# A nanobody against a Streptomyces SMI1/KNR4 family protein

The surface this nanobody covers on its target, an SMI1/KNR4 family protein from Streptomyces, has two parts. One is a helical stretch where alanines lie among charged and hydrophobic side chains. The other is a neighbouring patch of strands and loops offering a tryptophan, serines, glycines and a histidine.

Target sequence: MTVLAEITALLGEPRFHWSDPEPWRALEAELGVRFPADYRAFVDAYGPVLVNDQLWFGHPGAQHGDLGRAIKADIEAWADVPEELAPPHPVGSAPGELLPWGSGSSGETVFFRIPATEGGDWRVGVVEHDEGTYEEHDMTFGAWMLAYLQGRDVTVCSRNFAPDGPFYRSIG

Starting nanobody: DVQLQASGGGSVQAGGSLRLSCVASQNDFRFYMDGWYRQVPGSQRERVALIVGGNTHAAGSVEGRFTISRDNAKNSIYLQMNNLKPEDSAVYYCRAKGFLIYWGQGTQVTVSS

Backbone model:
Amino acid sequence: MTVLAEITALLGEPRFHWSDPEPWRALEAELGVRFPADYRAFVDAYGPVLVNDQLWFGHPGAQHGDLGRAIKADIEAWADVPEELAPPHPVGSAPGELLPWGSGSSGETVFFRIPATEGGDWRVGVVEHDEGTYEEHDMTFGAWMLAYLQGRDVTVCSRNFAPDGPFYRSIG
Amino acid sequence: DVQLQASGGGSVQAGGSLRLSCVASQNDFRFYMDGWYRQVPGSQRERVALIVGGNTHAAGSVEGRFTISRDNAKNSIYLQMNNLKPEDSAVYYCRAKGFLIYWGQGTQVTVSS
Repeated sequence: MTVLAEITALLGEPRFHWSDPEPWRALEAELGVRFPADYRAFVDAYGPVLVNDQLWFGHPGAQHGDLGRAIKADIEAWADVPEELAPPHPVGSAPGELLPWGSGSSGETVFFRIPATEGGDWRVGVVEHDEGTYEEHDMTFGAWMLAYLQGRDVTVCSRNFAPDGPFYRSIG
Repeated sequence: DVQLQASGGGSVQAGGSLRLSCVASQNDFRFYMDGWYRQVPGSQRERVALIVGGNTHAAGSVEGRFTISRDNAKNSIYLQMNNLKPEDSAVYYCRAKGFLIYWGQGTQVTVSS
């Protein structure tokens, strides 16, 4: 069973089924990255979407909820944050940097930690909303998302937002 | 879309105080990184204060004199400006980060010596 199938079993049937790869190619070329395949698959199935009234995901092809515009806005906003409030790695799209891809309704920012070397593993990092501390999880996107939907605390926690189980609302 | 309305500017003598307000027209659960910025004609817009989650920061030029705060119930952020100086004269803009970065229309602050 694919990780997307496990996610679908918890979150419900996806509404979108994006199939045109060009928005991804254009965004990846602009940023100089290649997004993890499991992240692209989830975003193609569900995005743009608000999961559990808590986690926001864009899609690179969407007019409302454009992932590329959201990423660039997050990079710009984090660049203006003074060092004492900033995460321990630069926010951006270069190797070793924190690439923002989502945000929480309580004020969390969710990142990929881009590996410093080619072929390394992409990890999930979160700046949490209370103290503004950064936590990095040694997880793929799919593993992180599944844990979140299962109610595990992966710096964001669904239990207070989705006490009766996961749900989503399409953006736009 | 989010629309931000800034208000509370005006003219004041040096040493005086003003309180700026910025109200968002819509609830947006993604508002987290908010700030006040200012601009004088011919200069770039500069950061005055930020609030990031529960933490605040003020630029060195206004530290100890300006305080940013947020009232989530009213979808508002504020800038309390004390001990104003002529060099604080500028148009003040509020900023909020939701899906994108949103700016208010600005409110003029004029401090006479």

All structures and binding effects described here are computed predictions, not measurements. Numbering runs sequentially along each chain and follows no antibody scheme.

At the start, the binder's CDR3 lies along the target's helix from Arg69 to Ala77 and reaches its Trp56. CDR1 meets target Trp78, Gly107 and His129, CDR2 covers Pro82 and Leu85, and the framework helps hold Asp80. Each design is compared with its parent, the best design so far.

## CDR1 and the Asp80 patch

The first design combines F29Y, L50Y and L100H. In the parent, binder Phe29 grazes target Trp56, binder Leu50 brushes target Asp80, Val81 and Pro82, and binder Leu100 rests on target Arg69. It is predicted to bind far worse. No reliable pose emerges, and the blame cannot be divided among the three swaps.

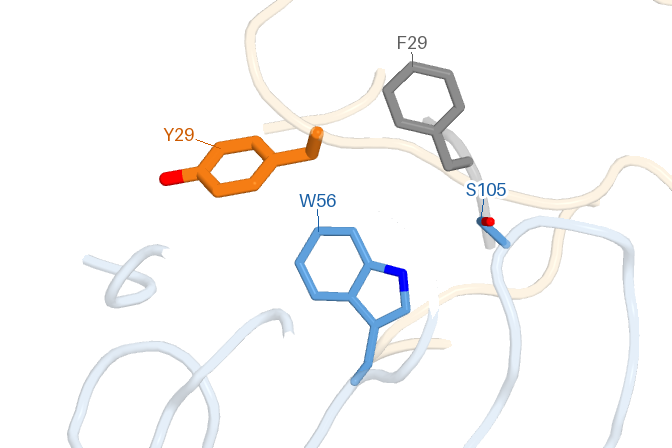
F29Y overlaid on the parent's pose, with the old side chain gray, the new one orange, and target Trp56 and Ser105 blue. In every panel, a dashed line is a polar contact in that particular model; the text counts only contacts that most of the models share.

F29N alone replaces the CDR1 ring that grazes target Trp56 with a small amide. The modelled interface deteriorates sharply. Asn29 makes a backbone hydrogen bond with target Ser105, and binder Gly54 and Lys97 gain hydrogen bonds too. However, binder Arg47 loses its salt bridge to target Asp80, and packing on target Trp78 and Leu85 is lost. The new polar contacts apparently cannot repay those losses.

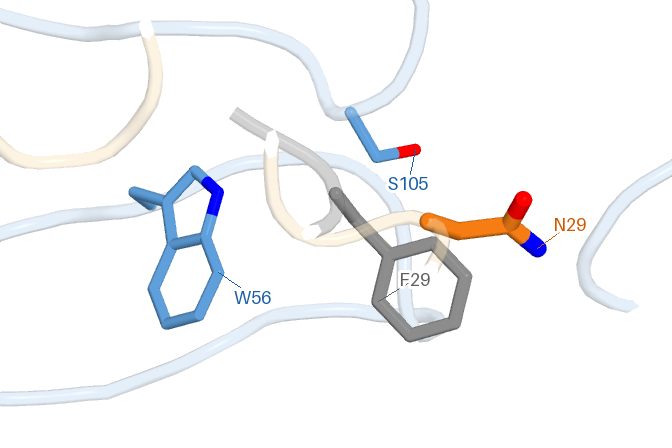
F29N beside target Trp56 and Ser105.

L50N puts the same amide in CDR2, where leucine lightly touches target Asp80, Val81 and Pro82. The swap is predicted to be strongly deleterious, leaving no dependable pose. Despite its slight contact, the leucine may help shape the binder's surface around this patch.

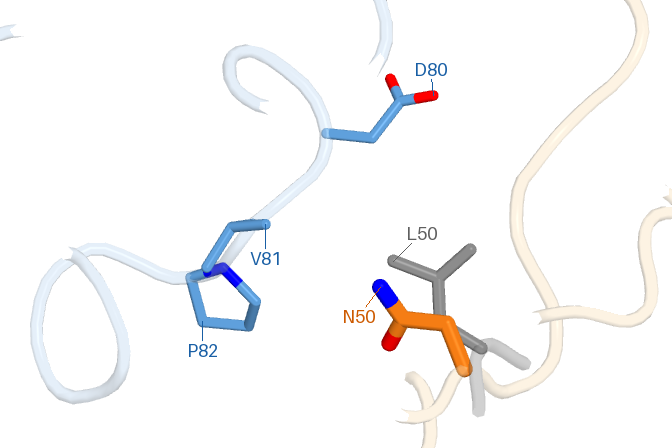
L50N near target Asp80, Val81 and Pro82.

R95D reverses the charge of a CDR3 arginine that forms a salt bridge with target Asp80. This design is predicted to bind much worse and cannot be placed with confidence. The likely reason is electrostatic, since a carboxylate would now face another carboxylate.

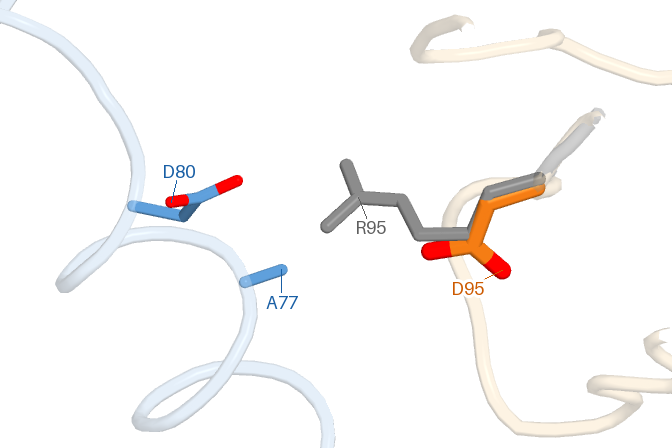
R95D overlaid on the parent's pose, with target Ala77 and Asp80.

F99K exchanges the CDR3 ring lying against target Trp56 for lysine. The modelled interface deteriorates severely, and no trustworthy pose remains. A flexible, charged side chain is probably a poor substitute for a hydrophobic one here, because burying a charge means stripping away its water.

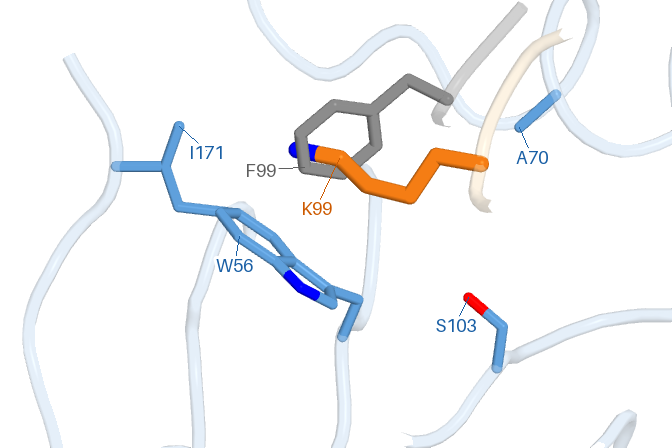
F99K among target Trp56, Ala70, Ser103 and Ile171.

L50Y, now on its own, enlarges the binder leucine that skims target Asp80, Val81 and Pro82. It is predicted to bind far worse, again without a settled pose, so this swap could account for the first design's result. With both asparagine and tyrosine disfavored, the position seems to need leucine's size as well as its nonpolar character.

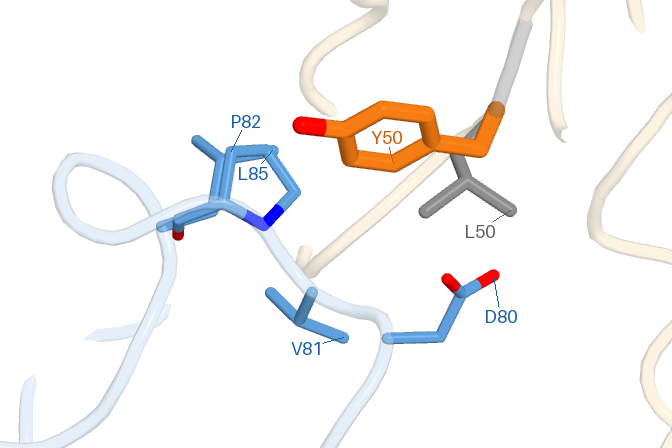
L50Y overlaid on the parent's pose, with target Asp80, Val81, Pro82 and Leu85.

## Around target Arg69 and Gly107

R30K, Y32G and L100R come together. Binder Arg30 only brushes target Trp56, Tyr32 lies against target Gly107 and His129, and Leu100 leans on target Arg69. The combination is predicted to be neutral and is not kept. The pose shifts: Lys30 reaches target Ser106 and His129, which Gly32 scarcely touches, and Arg100 settles against Trp56. Gains and losses may simply cancel.

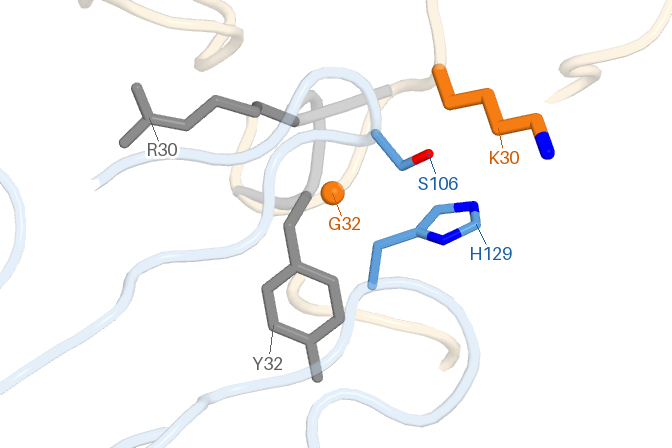
Y32G and R30K near target Ser106 and His129, with the parent overlaid on the new pose.

L100D puts an acid where the binder's leucine contacts target Arg69. The modelled interface is about as good as before, and the parent stays. Asp100 does form a salt bridge with Arg69, but an ion pair must compete with water, and this one seems worth no more than the packing it replaces.

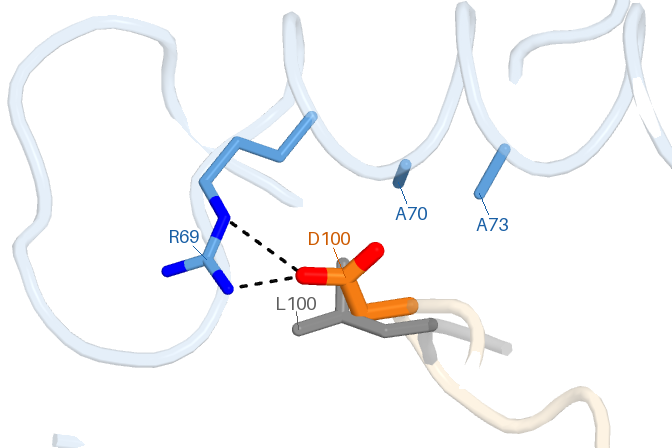
L100D beside target Arg69, Ala70 and Ala73.

L100Y replaces that same leucine on target Arg69 with tyrosine. The design is predicted to bind better and becomes the parent. Tyr100 covers target Arg69 and Ala70 and hydrogen-bonds to the backbone of Gly65 and Asp66. The ring plausibly extends the packing while holding its hydroxyl within reach of the loop before the helix.

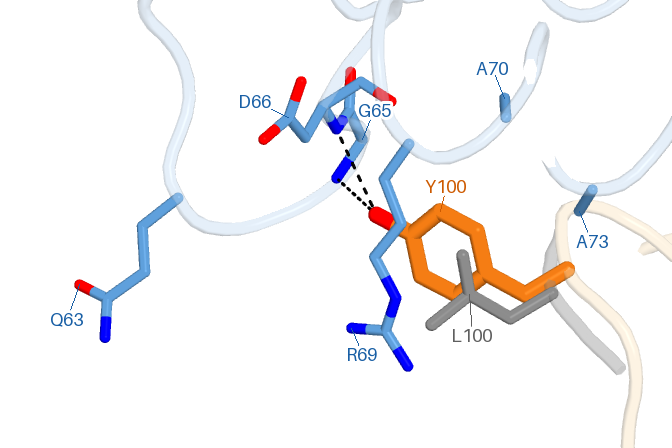
L100Y with target Gly65, Asp66, Arg69 and Ala70.

Y32K changes a CDR1 tyrosine that, in this new parent, rests on target Gly107. The swap is predicted to be neutral and is set aside. Lys32 makes the same contact, which suggests that covering Gly107 does not require an aromatic ring.

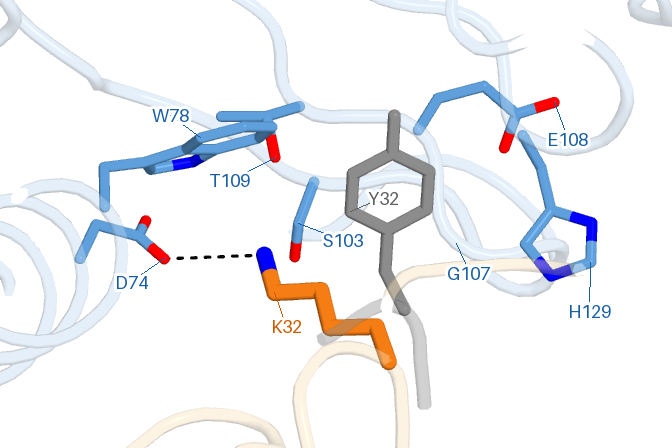
Y32K amid target Asp74, Ser103, Gly107 and Thr109.

## The helix face and the Trp56 patch

I101L moves the branch point of a CDR3 side chain sitting on target Ala73, Glu76 and Ala77. The modelled interface improves, and Leu101 is carried forward with Tyr100. It keeps Ala73 and Glu76, although both it and binder Lys97 lose contact with Ala77. The contacts do not explain this gain.

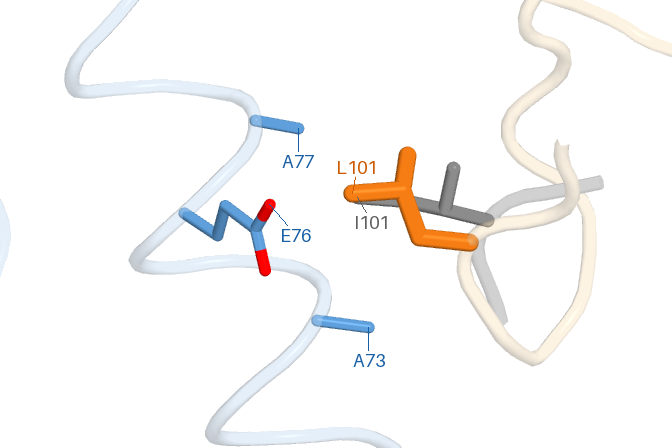
I101L against target Ala73, Glu76 and Ala77.

D28I, F29S and F99P alter two loops at once. Binder Asp28 has no stable target contact, Phe29 now lies against target Trp56, and Phe99 touches target Trp56, Gly65 and Ala70. The design is predicted to bind worse. Neither Ile28 nor Ser29 engages the target steadily, and Pro99 keeps only Trp56. Removing two rings from around the tryptophan is a plausible cause, though no swap is isolated.

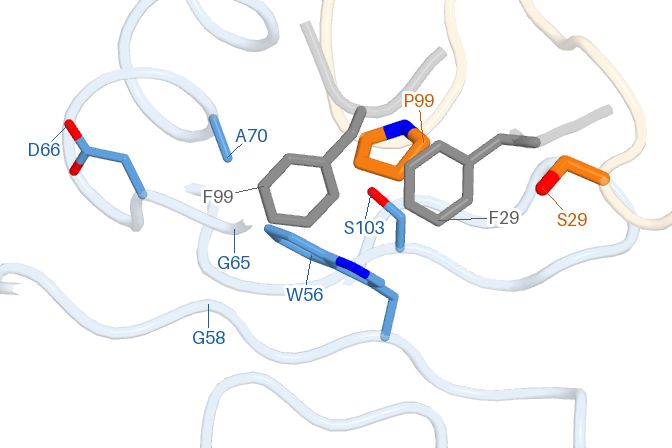
F99P and F29S near target Trp56, Gly65, Ala70 and Ser103.

Y32N trades the binder tyrosine on target Gly107 for an amide. Predicted binding is essentially unchanged, so the parent stands. Asn32 stays against Gly107 and adds hydrogen bonds to its backbone and to target Thr109. These probably do little more than replace bonds to water.

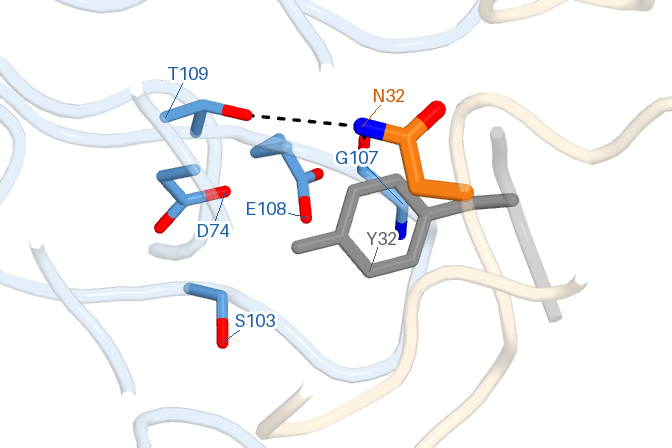
Y32N with target Asp74, Ser103, Gly107, Glu108 and Thr109.

## CDR2 and target His129

G53V, F99S and Y102W are made together. Binder Gly53 hardly reaches target His129, Phe99 spans target Trp56, Gly65 and Ala70, and Tyr102 makes no lasting contact. The set is predicted to be strongly deleterious. In a shifted pose, Val53 presses on target Trp78 and the region around His129, Ser99 retains only Trp56, and Trp102 finds no steady partner. Binder Met33 loses target Ala77 and Trp78, and Lys97 loses Ala73. Added bulk at 53, the missing ring at 99, or both may unseat the binder from the helix.

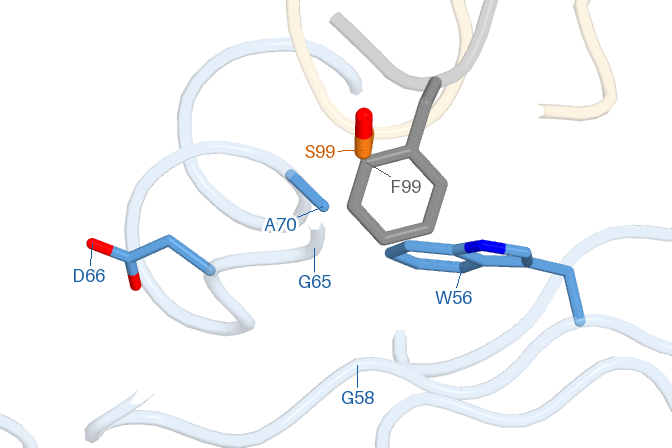
F99S near target Trp56, Gly65 and Ala70.

V52S puts a hydroxyl where a CDR2 valine nestles against target Val81 and Leu85. The modelled interface deteriorates. Ser52 gives up both contacts and merely grazes target His129, presumably because it is too small and polar for this hydrophobic patch.

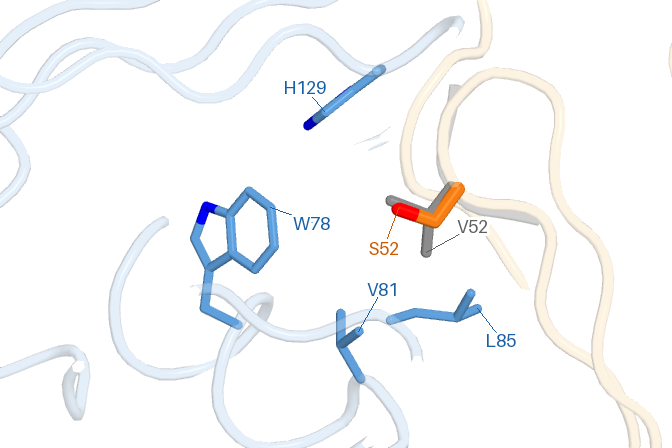
V52S with target Trp78, Val81, Leu85 and His129.

## The helix at Arg69 and Asp74

Y100R replaces the binder tyrosine that covers target Arg69 and Ala70 and bonds to the backbone of Gly65 and Asp66. The design is predicted to bind far worse. Arg100 still touches Arg69, bringing like charges together, and the backbone bonds are gone. The pose shifts, binder Met33 leaves target Ala77 and Trp78, and binder Arg95 loses its bridge to Asp80. Repulsion and the lost tyrosine anchor probably both contribute. In the earlier neutral combination, Arg100 replaced only a leucine and lay against Trp56 instead.

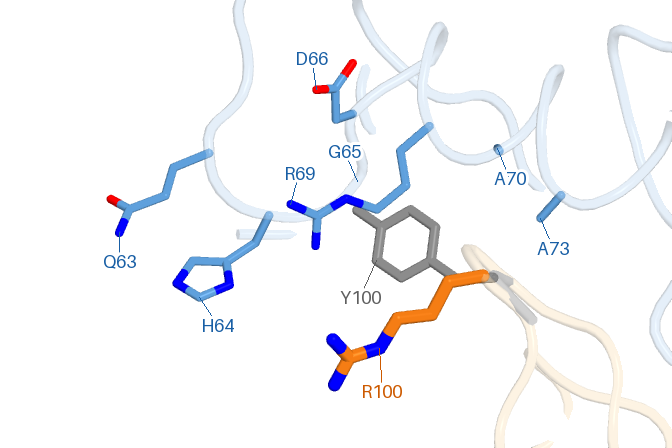
Y100R beside target Gly65, Asp66, Arg69 and Ala70.

Y32K, K97L and F99I span CDR1 and CDR3. Binder Tyr32 rests on target Gly107, Lys97 lies over target Ala73 and salt-bridges to Asp74, and Phe99 contacts target Trp56, Gly65 and Ala70. The combination is predicted to be beneficial, and all three swaps are kept.

Lys32 takes over the bridge to Asp74, hydrogen-bonds to target Ser103 and runs along Gly107, Glu108 and Thr109. Leu97 covers target Ala73, Asp74 and Ala77, while Ile99 holds Trp56. Binder Phe29 gains contact with Ser103, and Arg30 with target Ser105 and Ser106. Since Y32K alone was neutral in an earlier parent, the swaps may cooperate: removing Lys97 could free Asp74 for Lys32 while giving the alanines a nonpolar partner. No single swap can be given the credit.

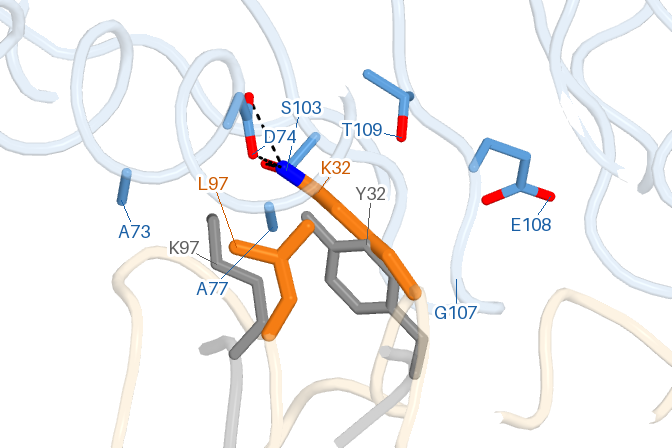
Y32K and K97L with target Ala73, Asp74, Ala77, Ser103 and Gly107.

## The whole interface

The best design carries Y32K, K97L, F99I, L100Y and I101L. It is predicted to bind far better than the starting nanobody, and its interface is modelled with confidence.

Final sequence: DVQLQASGGGSVQAGGSLRLSCVASQNDFRFKMDGWYRQVPGSQRERVALIVGGNTHAAGSVEGRFTISRDNAKNSIYLQMNNLKPEDSAVYYCRALGIYLYWGQGTQVTVSS

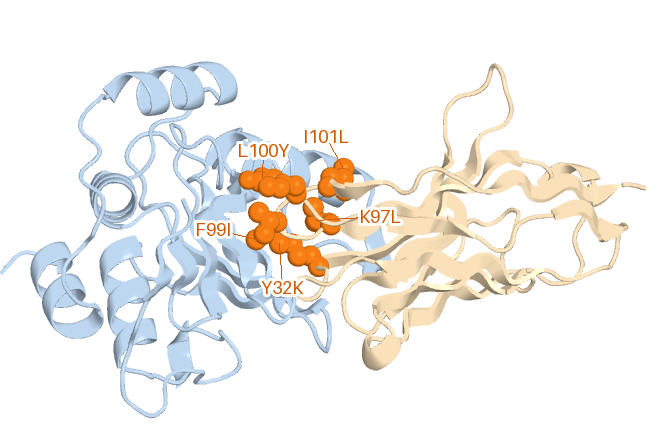
The final complex, with the target pale blue, the binder pale orange and the side chains that differ from the start as orange spheres.

The predictions favor a binder that covers the target's helix with hydrophobic side chains and pairs its aspartates with positive charges. Binder Leu97 and Leu101 cover the surface around target Ala73, while binder Met33, Leu50 and Val52 continue over target Trp78, Val81 and Leu85. Binder Tyr37, Arg47 and Arg95 surround target Asp80, and a lysine serves Asp74, from position 32 in the best design. Of these, Met33, Tyr37 and Arg47 are never swapped, so their importance is inferred from contacts.

At binder position 100, the predictions favor tyrosine, which both lies on the helix and bonds to the backbone of the preceding loop. Target Trp56 appears to want hydrophobic company, with phenylalanine at binder position 29 and phenylalanine or, in the final combination, isoleucine at 99.

They disfavor an acid at binder position 95, lysine at 99, arginine facing target Arg69, small polar residues at 29, 50 or 52, and tyrosine at 50. An added hydrogen bond or salt bridge is not enough by itself, and the designs predicted to bind better keep their hydrophobic cover of the helix.